# Mutating a minibinder against a Sphingomonas ferredoxin subunit

The target is the ferredoxin subunit of a nitrite reductase or a ring-hydroxylating dioxygenase from Sphingomonas sp. YR710.

Target sequence: MIPWSAGTVSERPEAIDEHVSLVPIGIAGRPFGCPGTGRVMTFTRVCGIDDVGPLGKNSFYLMDVGIEVLILRDRQGVMRAFEGVCPHEDYPLVEGHFDGSTITCAAHGWIIDGITGKGVSPASCRIAAYPLKVEGGDIFVDFDNQLEN

Starting binder sequence: QSEEERRRRYRAKALMYKGQFRRELEGARSEEEAEELIEKYRNFVDYFAKTYGGEEELKRILMANV

The predicted pose of the binder on its target:
Amino acid sequence: MIPWSAGTVSERPEAIDEHVSLVPIGIAGRPFGCPGTGRVMTFTRVCGIDDVGPLGKNSFYLMDVGIEVLILRDRQGVMRAFEGVCPHEDYPLVEGHFDGSTITCAAHGWIIDGITGKGVSPASCRIAAYPLKVEGGDIFVDFDNQLEN
Amino acid sequence: QSEEERRRRYRAKALMYKGQFRRELEGARSEEEAEELIEKYRNFVDYFAKTYGGEEELKRILMANV
């Protein structure tokens, strides 16, 4: 299985990173701090768009960052990036079930909202959510600017 | 899902990451860059074995000829 398969999707909607695209960004491929904000956007390539099927999920460990990321693709084709392990006992969420809306961990049945990363059952848990963009058929994630959830 | 099926998937993932690491190490342009890659790979090995279980088997696969 090769997760590096190239996908070409030039006109698909951007995932949850729409607000990120409105922030001043530096030269492509380099972090750039905005005056007055201190925010730096650093996107890391995770996989090709074809590595995550419709209503699908996949996960990737990024050695440069030291994080396993979970990528979900919903019915509308929207892709989102989350922390890849269940907050209960760190079981890999990719082994669970995704119905296009929620993720159910296979170990103990914890349920997490696949849009926000907030716990549904139990409601007190959450997983980190990260900005994501699709560029040139590749999926990029910003691990330095976790989304508020 | 059966335990055997799950272990087969984990072995395939391990081989994928090992291959990725070997390719990146081949492309290293300095001793410093290679040392950083090796350290990151060791961190990954510890994480993967802990998270996916079957620690002895997965570590053996990941560390063979590395």

All structures and binding outcomes here are computed predictions, not experimental measurements.

## Step 1: Y47H and G54A

Binder Tyr47, on helix 2, rests against the target's Tyr61 and Glu68 and hydrogen-bonds to Glu68. Binder Gly54, in a loop, has no stable target contact. The predicted annotation for Y47H with G54A is affinity-enhancing.

His47 preserves these interactions with a smaller ring, and Ala54 stays out of contact. Binder Lys50 gains a salt bridge to target Asp90, while binder Lys13 loses its hydrogen bond to target Ser59. Neither mutation can be credited individually here, and both enter the parent, the design on which further steps build.

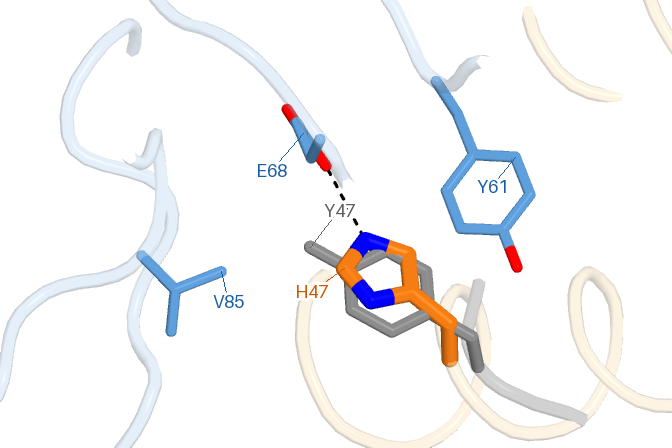
Y47H with the old side chain in gray, the new one in orange, and target Tyr61, Glu68 and Val85 in blue. Here and below, any dashes link polar atoms that lie close in one sampled model; some don't hold up in repeat predictions, and the text doesn't count them.

## Step 2: Y17F

Binder Tyr17, on helix 1, hydrogen-bonds to the backbone of target Tyr61 and packs against that residue and Met63. With Y17F, the predicted association deteriorates sharply.

No reliable bound arrangement emerges. Phenylalanine lacks only tyrosine's hydroxyl, which suggests that the backbone hydrogen bond is an important anchor.

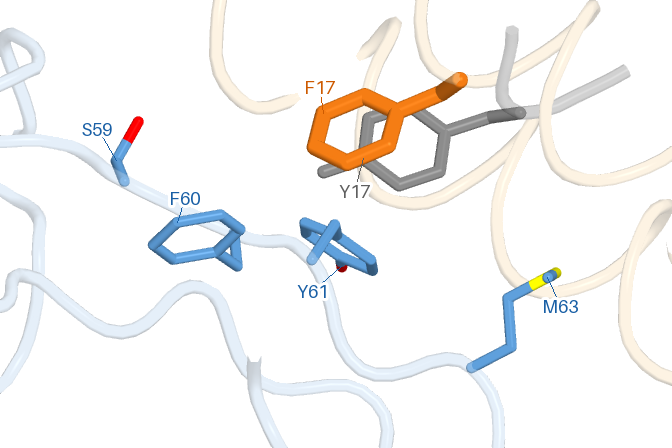
Y17F beside target Ser59, Phe60, Tyr61 and Met63.

## Step 3: R9H and H47W

Binder Arg9, on helix 1, forms a salt bridge with target Glu95, while binder His47 touches target Tyr61 and hydrogen-bonds to Glu68. It would seem that R9H with H47W leaves predicted affinity much lower.

The binder shifts, and His9 makes no lasting contact, although binder Arg6 takes over the bridge to Glu95. Trp47 still packs, but neither it nor binder Tyr52 hydrogen-bonds to Glu68. Losing these polar partners may be costly, though either mutation could be responsible.

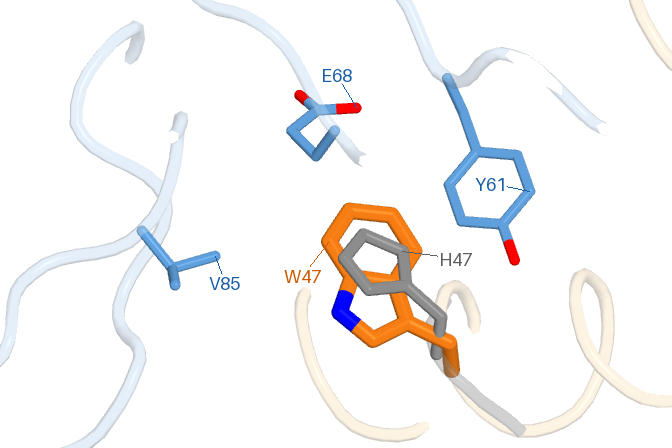
H47W beside target Tyr61, Glu68 and Val85.

## Step 4: Y17M and K50R

Binder Tyr17 holds the backbone of target Tyr61, and binder Lys50, on helix 2, pairs with target Asp90. The binder bearing Y17M and K50R is predicted to engage the target far less tightly than the parent does.

In a displaced pose, Met17 still packs against target Tyr61 and Met63 but lacks the hydrogen bond, and Arg50 only grazes Asp90. The missing bond echoes Y17F, although K50R may contribute.

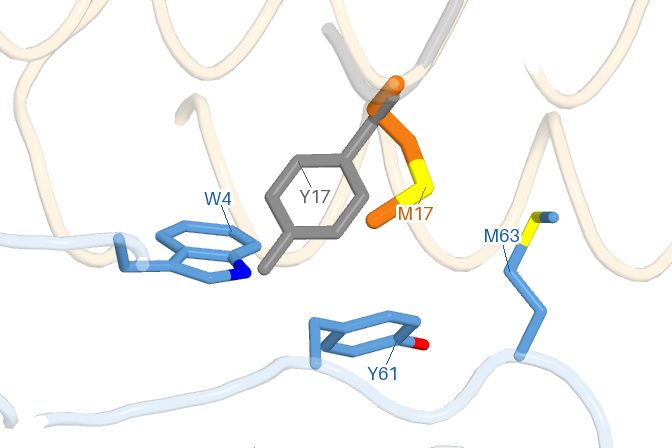
Y17M near target Trp4, Tyr61 and Met63, with the parent overlaid on the new pose.

## Step 5: Y17N

Binder Tyr17 supplies both packing, against target Tyr61 and Met63, and a backbone hydrogen bond. The predicted annotation for Y17N is roughly affinity-neutral.

Asn17 gives up the packing but keeps the bond to Tyr61. Binder Gln20 now touches target Met63, and binder Lys13 hydrogen-bonds to target Asn58 and the Ser59 backbone, perhaps compensating. The hydrogen bond at position 17 thus appears more important than the ring. The parent keeps Tyr17.

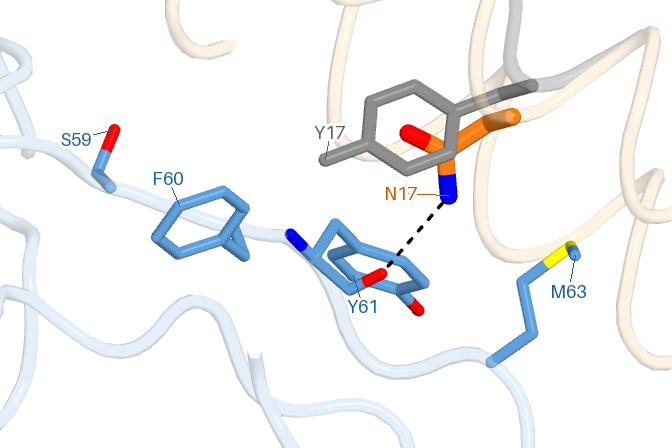
Y17N beside target Ser59, Phe60, Tyr61 and Met63.

## Step 6: K13E and F44Y

Binder Lys13, on helix 1, only brushes target Ser59, while binder Phe44, on helix 2, lies against target Tyr61 and Met63. With K13E and F44Y, the modelled association weakens greatly.

No dependable pose is found, so contacts cannot explain the result. Adding a negative charge near an acidic surface and putting a hydroxyl into a hydrophobic contact are both plausible causes.

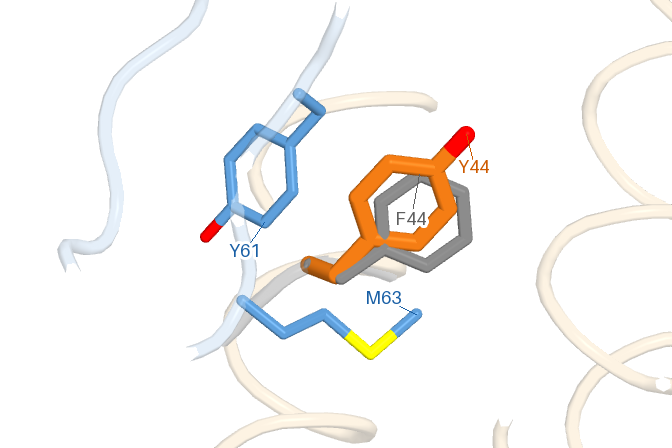
F44Y beside target Tyr61 and Met63, with the variant overlaid on the parent's pose.

## Step 7: T51V

Binder Thr51, on helix 2, packs against target Pro92. It would seem that T51V leaves predicted affinity higher.

Val51 contacts target Val85 and Tyr91 as well as Pro92. Valine has nearly threonine's shape, with a methyl replacing the hydroxyl, so it probably suits this nonpolar loop patch without demanding more room. T51V joins the parent.

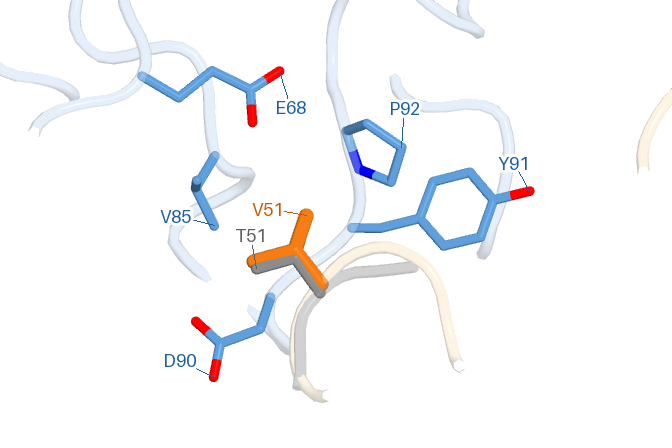
T51V among target Glu68, Val85, Asp90, Tyr91 and Pro92, with the previous binder overlaid on the new pose.

## Step 8: V51A

Binder Val51 nestles against target Val85, Tyr91 and Pro92. The binder bearing V51A is expected to engage the target less tightly than the parent does.

Ala51 makes only glancing contact with these residues and target Asp90. It is nonpolar, but apparently too short to fill the space.

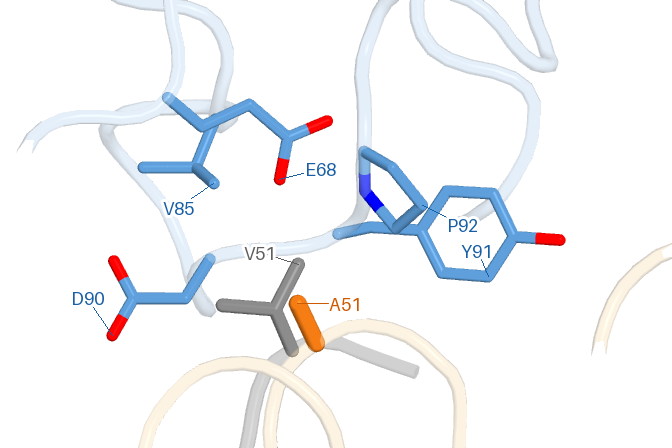
V51A among target Glu68, Val85, Asp90, Tyr91 and Pro92.

## Step 9: Y17D and K40Q

Binder Tyr17 bonds to the target's Tyr61 backbone. Binder Lys40, on helix 2, packs against target Met63 and Asp64 and forms a salt bridge with the latter. The predicted annotation for Y17D with K40Q is strongly affinity-reducing.

The binder moves, leaving Asp17 against target Trp4. Gln40 keeps Met63 but offers Asp64 only a hydrogen bond, and binder Arg9 loses its bridge to target Glu95. Unlike asparagine, charged aspartate cannot donate a side-chain hydrogen bond, which may matter, though the mutations are not separated.

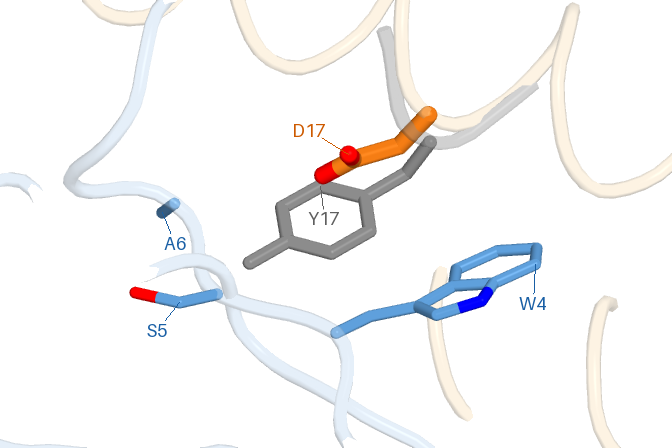
Y17D near target Trp4, Ser5 and Ala6, with the parent overlaid on the new pose.

## Step 10: Y17V and N43Y

Binder Tyr17 spans target Tyr61 and Met63, whereas binder Asn43, on helix 2, scarcely reaches Tyr61. With Y17V and N43Y, the predicted association deteriorates markedly.

The pose changes, with Val17 just skimming Met63 and Tyr43 just skimming Tyr61. Once more a large loss accompanies the missing backbone hydrogen bond, although N43Y could share the blame.

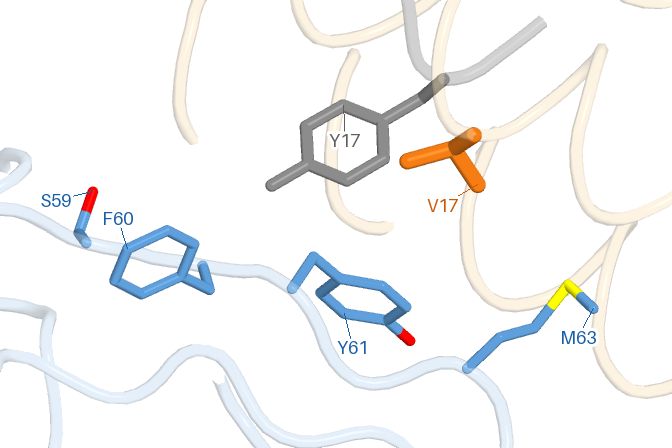
Y17V beside target Ser59, Phe60, Tyr61 and Met63.

## Step 11: K50E and V51R

Binder Lys50 leans on target Asp90, and binder Val51 covers target Val85, Tyr91 and Pro92. It would seem that K50E with V51R leaves computed affinity far lower.

The binder repositions and Glu50 loses steady contact, possibly repelled by Asp90. Arg51 touches Val85 and forms a salt bridge with Asp90 but abandons Tyr91 and Pro92. The new bridge apparently cannot offset the combined losses.

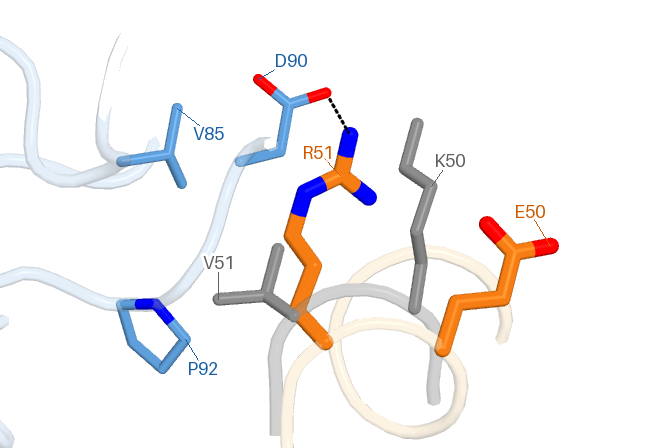
V51R and K50E near target Val85, Asp90 and Pro92, with the parent overlaid on the new pose.

## Step 12: V51Y

Binder Val51 sits compactly on target Val85, Tyr91 and Pro92. The binder bearing V51Y is predicted to engage the target much less tightly than the parent does.

Tyr51 reaches target Glu68, Gly84, Val85, Pro92 and Val94, and hydrogen-bonds to Ser59 and the Gly84 backbone. However, the binder shifts, and its Tyr10, Tyr17 and Lys50 lose packing against target Glu95, Tyr61 and Asp90, respectively. The large ring seems to win local contacts at the expense of overall fit.

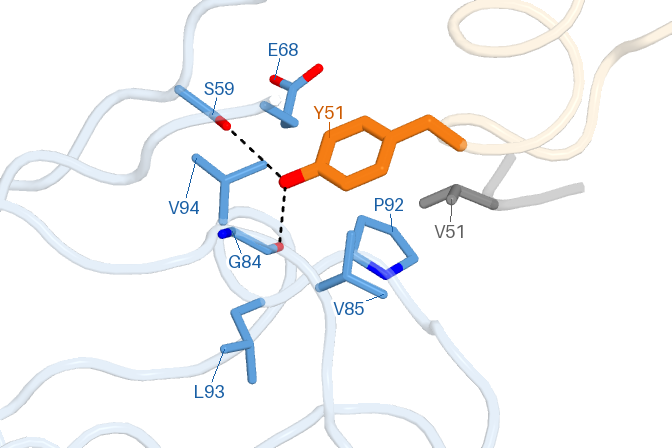
V51Y among target Ser59, Glu68, Gly84, Val85, Pro92, Leu93 and Val94.

## Step 13: R6Y

Binder Arg6, on helix 1, lightly touches target Tyr91. The predicted annotation for R6Y is substantially affinity-reducing.

Tyr6 packs against target Tyr91 and Glu95, and the pose shifts. The added contacts do not explain the loss, though removing a positive charge near Glu95 may play a part.

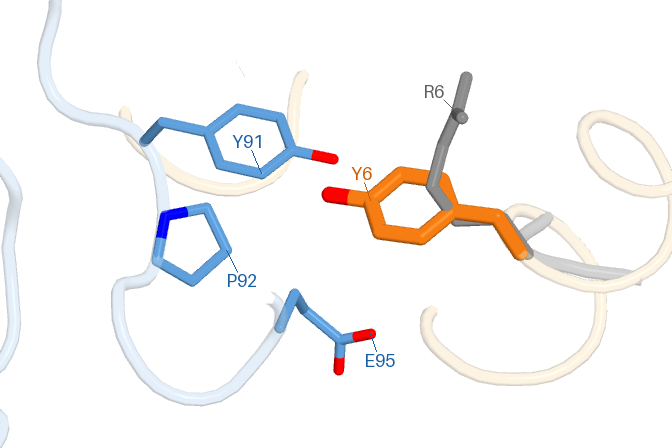
R6Y near target Tyr91, Pro92 and Glu95, with the parent overlaid on the new pose.

## Step 14: V51H

Binder Val51 makes nonpolar contact with target Val85, Tyr91 and Pro92. With V51H, the modelled association falls off steeply.

His51 touches target Val85 and Asp90 and hydrogen-bonds to the Asp90 backbone. Packing against Tyr91 and Pro92 disappears, as does binder Lys50's contact with Asp90. A larger, polar ring appears to be a poor exchange for valine's close fit.

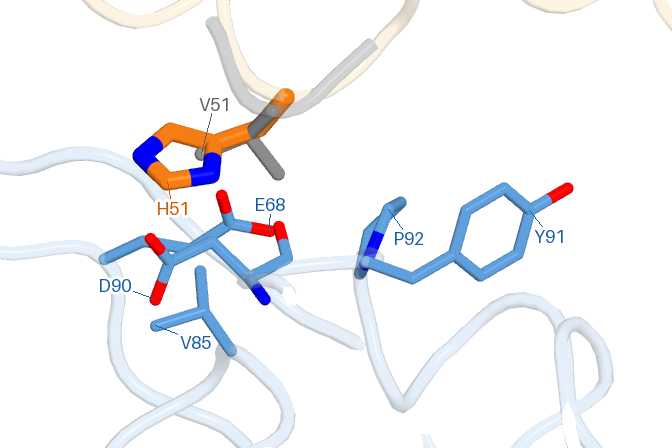
V51H among target Glu68, Val85, Asp90, Tyr91 and Pro92.

## Step 15: V51R

Binder Val51, against target Val85, Tyr91 and Pro92, now changes to arginine with Lys50 left in place. It would seem that V51R leaves predicted affinity much lower.

Arg51 retains only Val85, and binder Lys50 and Tyr52 lose packing against target Asp90 and Glu68, respectively. The long, charged side chain probably fits this patch badly, and the decline in step 11 need not depend on K50E.

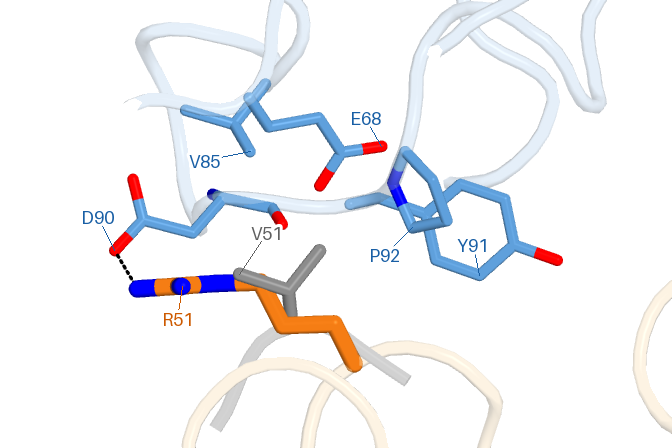
V51R among target Glu68, Val85, Asp90, Tyr91 and Pro92.

## Step 16: H47Y

Binder His47 packs against target Tyr61 and hydrogen-bonds to Glu68, and H47Y restores the starting residue. The binder bearing H47Y is expected to engage the target less tightly than the parent does.

Tyr47 keeps both interactions and adds packing against target Glu68 and Val85, but binder Val51 loses target Tyr91. The larger ring may crowd its neighbor on the helix. Because Ala54 stays, this step isolates an advantage for histidine, at least alongside Val51.

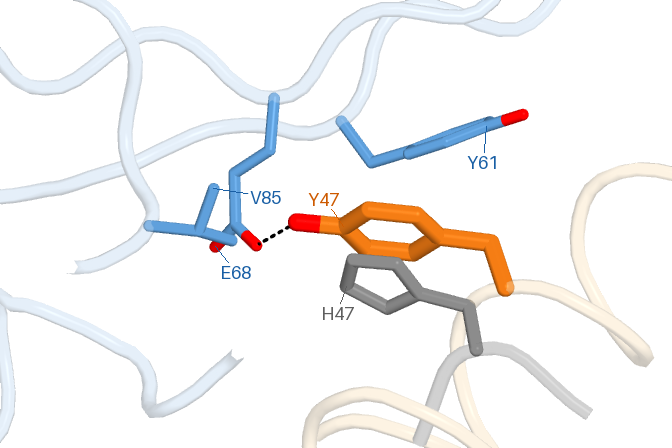
H47Y beside target Tyr61, Glu68 and Val85.

## Step 17: K50L

In this parent, binder Lys50 lies against target Asp90 without the earlier salt bridge. The predicted annotation for K50L is approximately affinity-neutral.

Leu50 also packs against Asp90, although the pose moves and binder Val51 loses target Tyr91. A positive charge therefore seems dispensable here. The parent keeps Lys50.

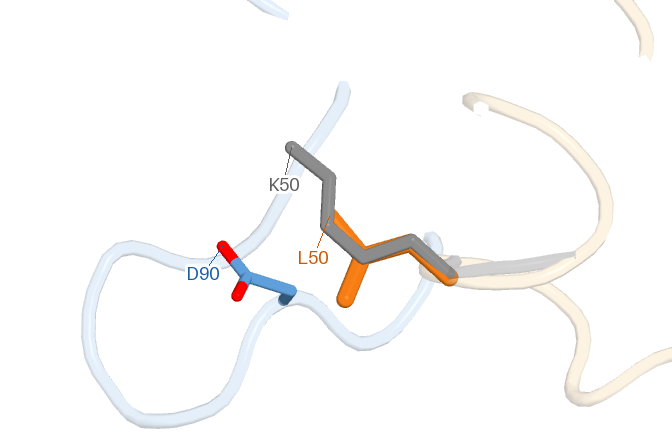
K50L beside target Asp90, with the parent overlaid on the new pose.

## The final design and what the target wants

The best design carries Y47H, T51V and G54A. It is predicted to bind far better than the starting design, with a confidently modelled interface.

Final binder sequence: QSEEERRRRYRAKALMYKGQFRRELEGARSEEEAEELIEKYRNFVDHFAKVYGAEEELKRILMANV

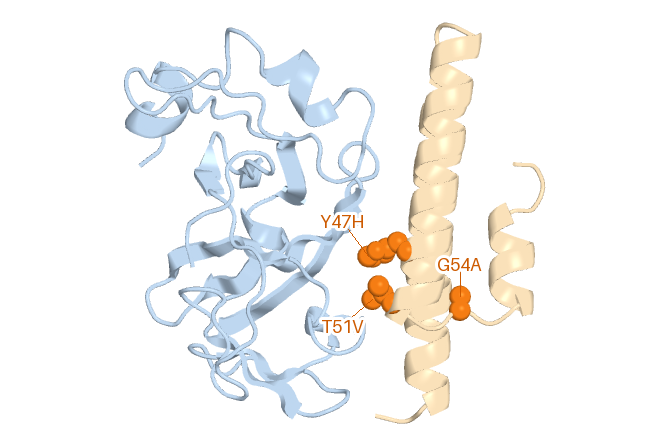
The final complex, with the target in pale blue, the binder in pale orange and the side chains that differ from the start as orange spheres.

The predictions favor a side chain at binder position 17 that hydrogen-bonds to the target's Tyr61 backbone, as tyrosine and asparagine do. Position 51 suits a compact hydrophobic residue against target Val85, Tyr91 and Pro92, with valine the best tried. At position 47, histidine reaches target Glu68 with less bulk than tyrosine, and position 50 accepts lysine or leucine.

Around these positions, binder Phe21, Tyr41 and Phe44 cover target Met63, and binder Tyr52 contacts target Glu68 and Pro92. Binder Arg9 and Lys40 form salt bridges with target Glu95 and Asp64, respectively. None of these is mutated alone, so their individual importance is uncertain.

The predictions disfavor losing the hydrogen bond at binder position 17, shrinking Val51 to alanine, placing bulky or charged residues at 51, and replacing Arg6 with tyrosine. Extra contacts at one residue are no guarantee of better predicted binding when the rest of the interface has to move.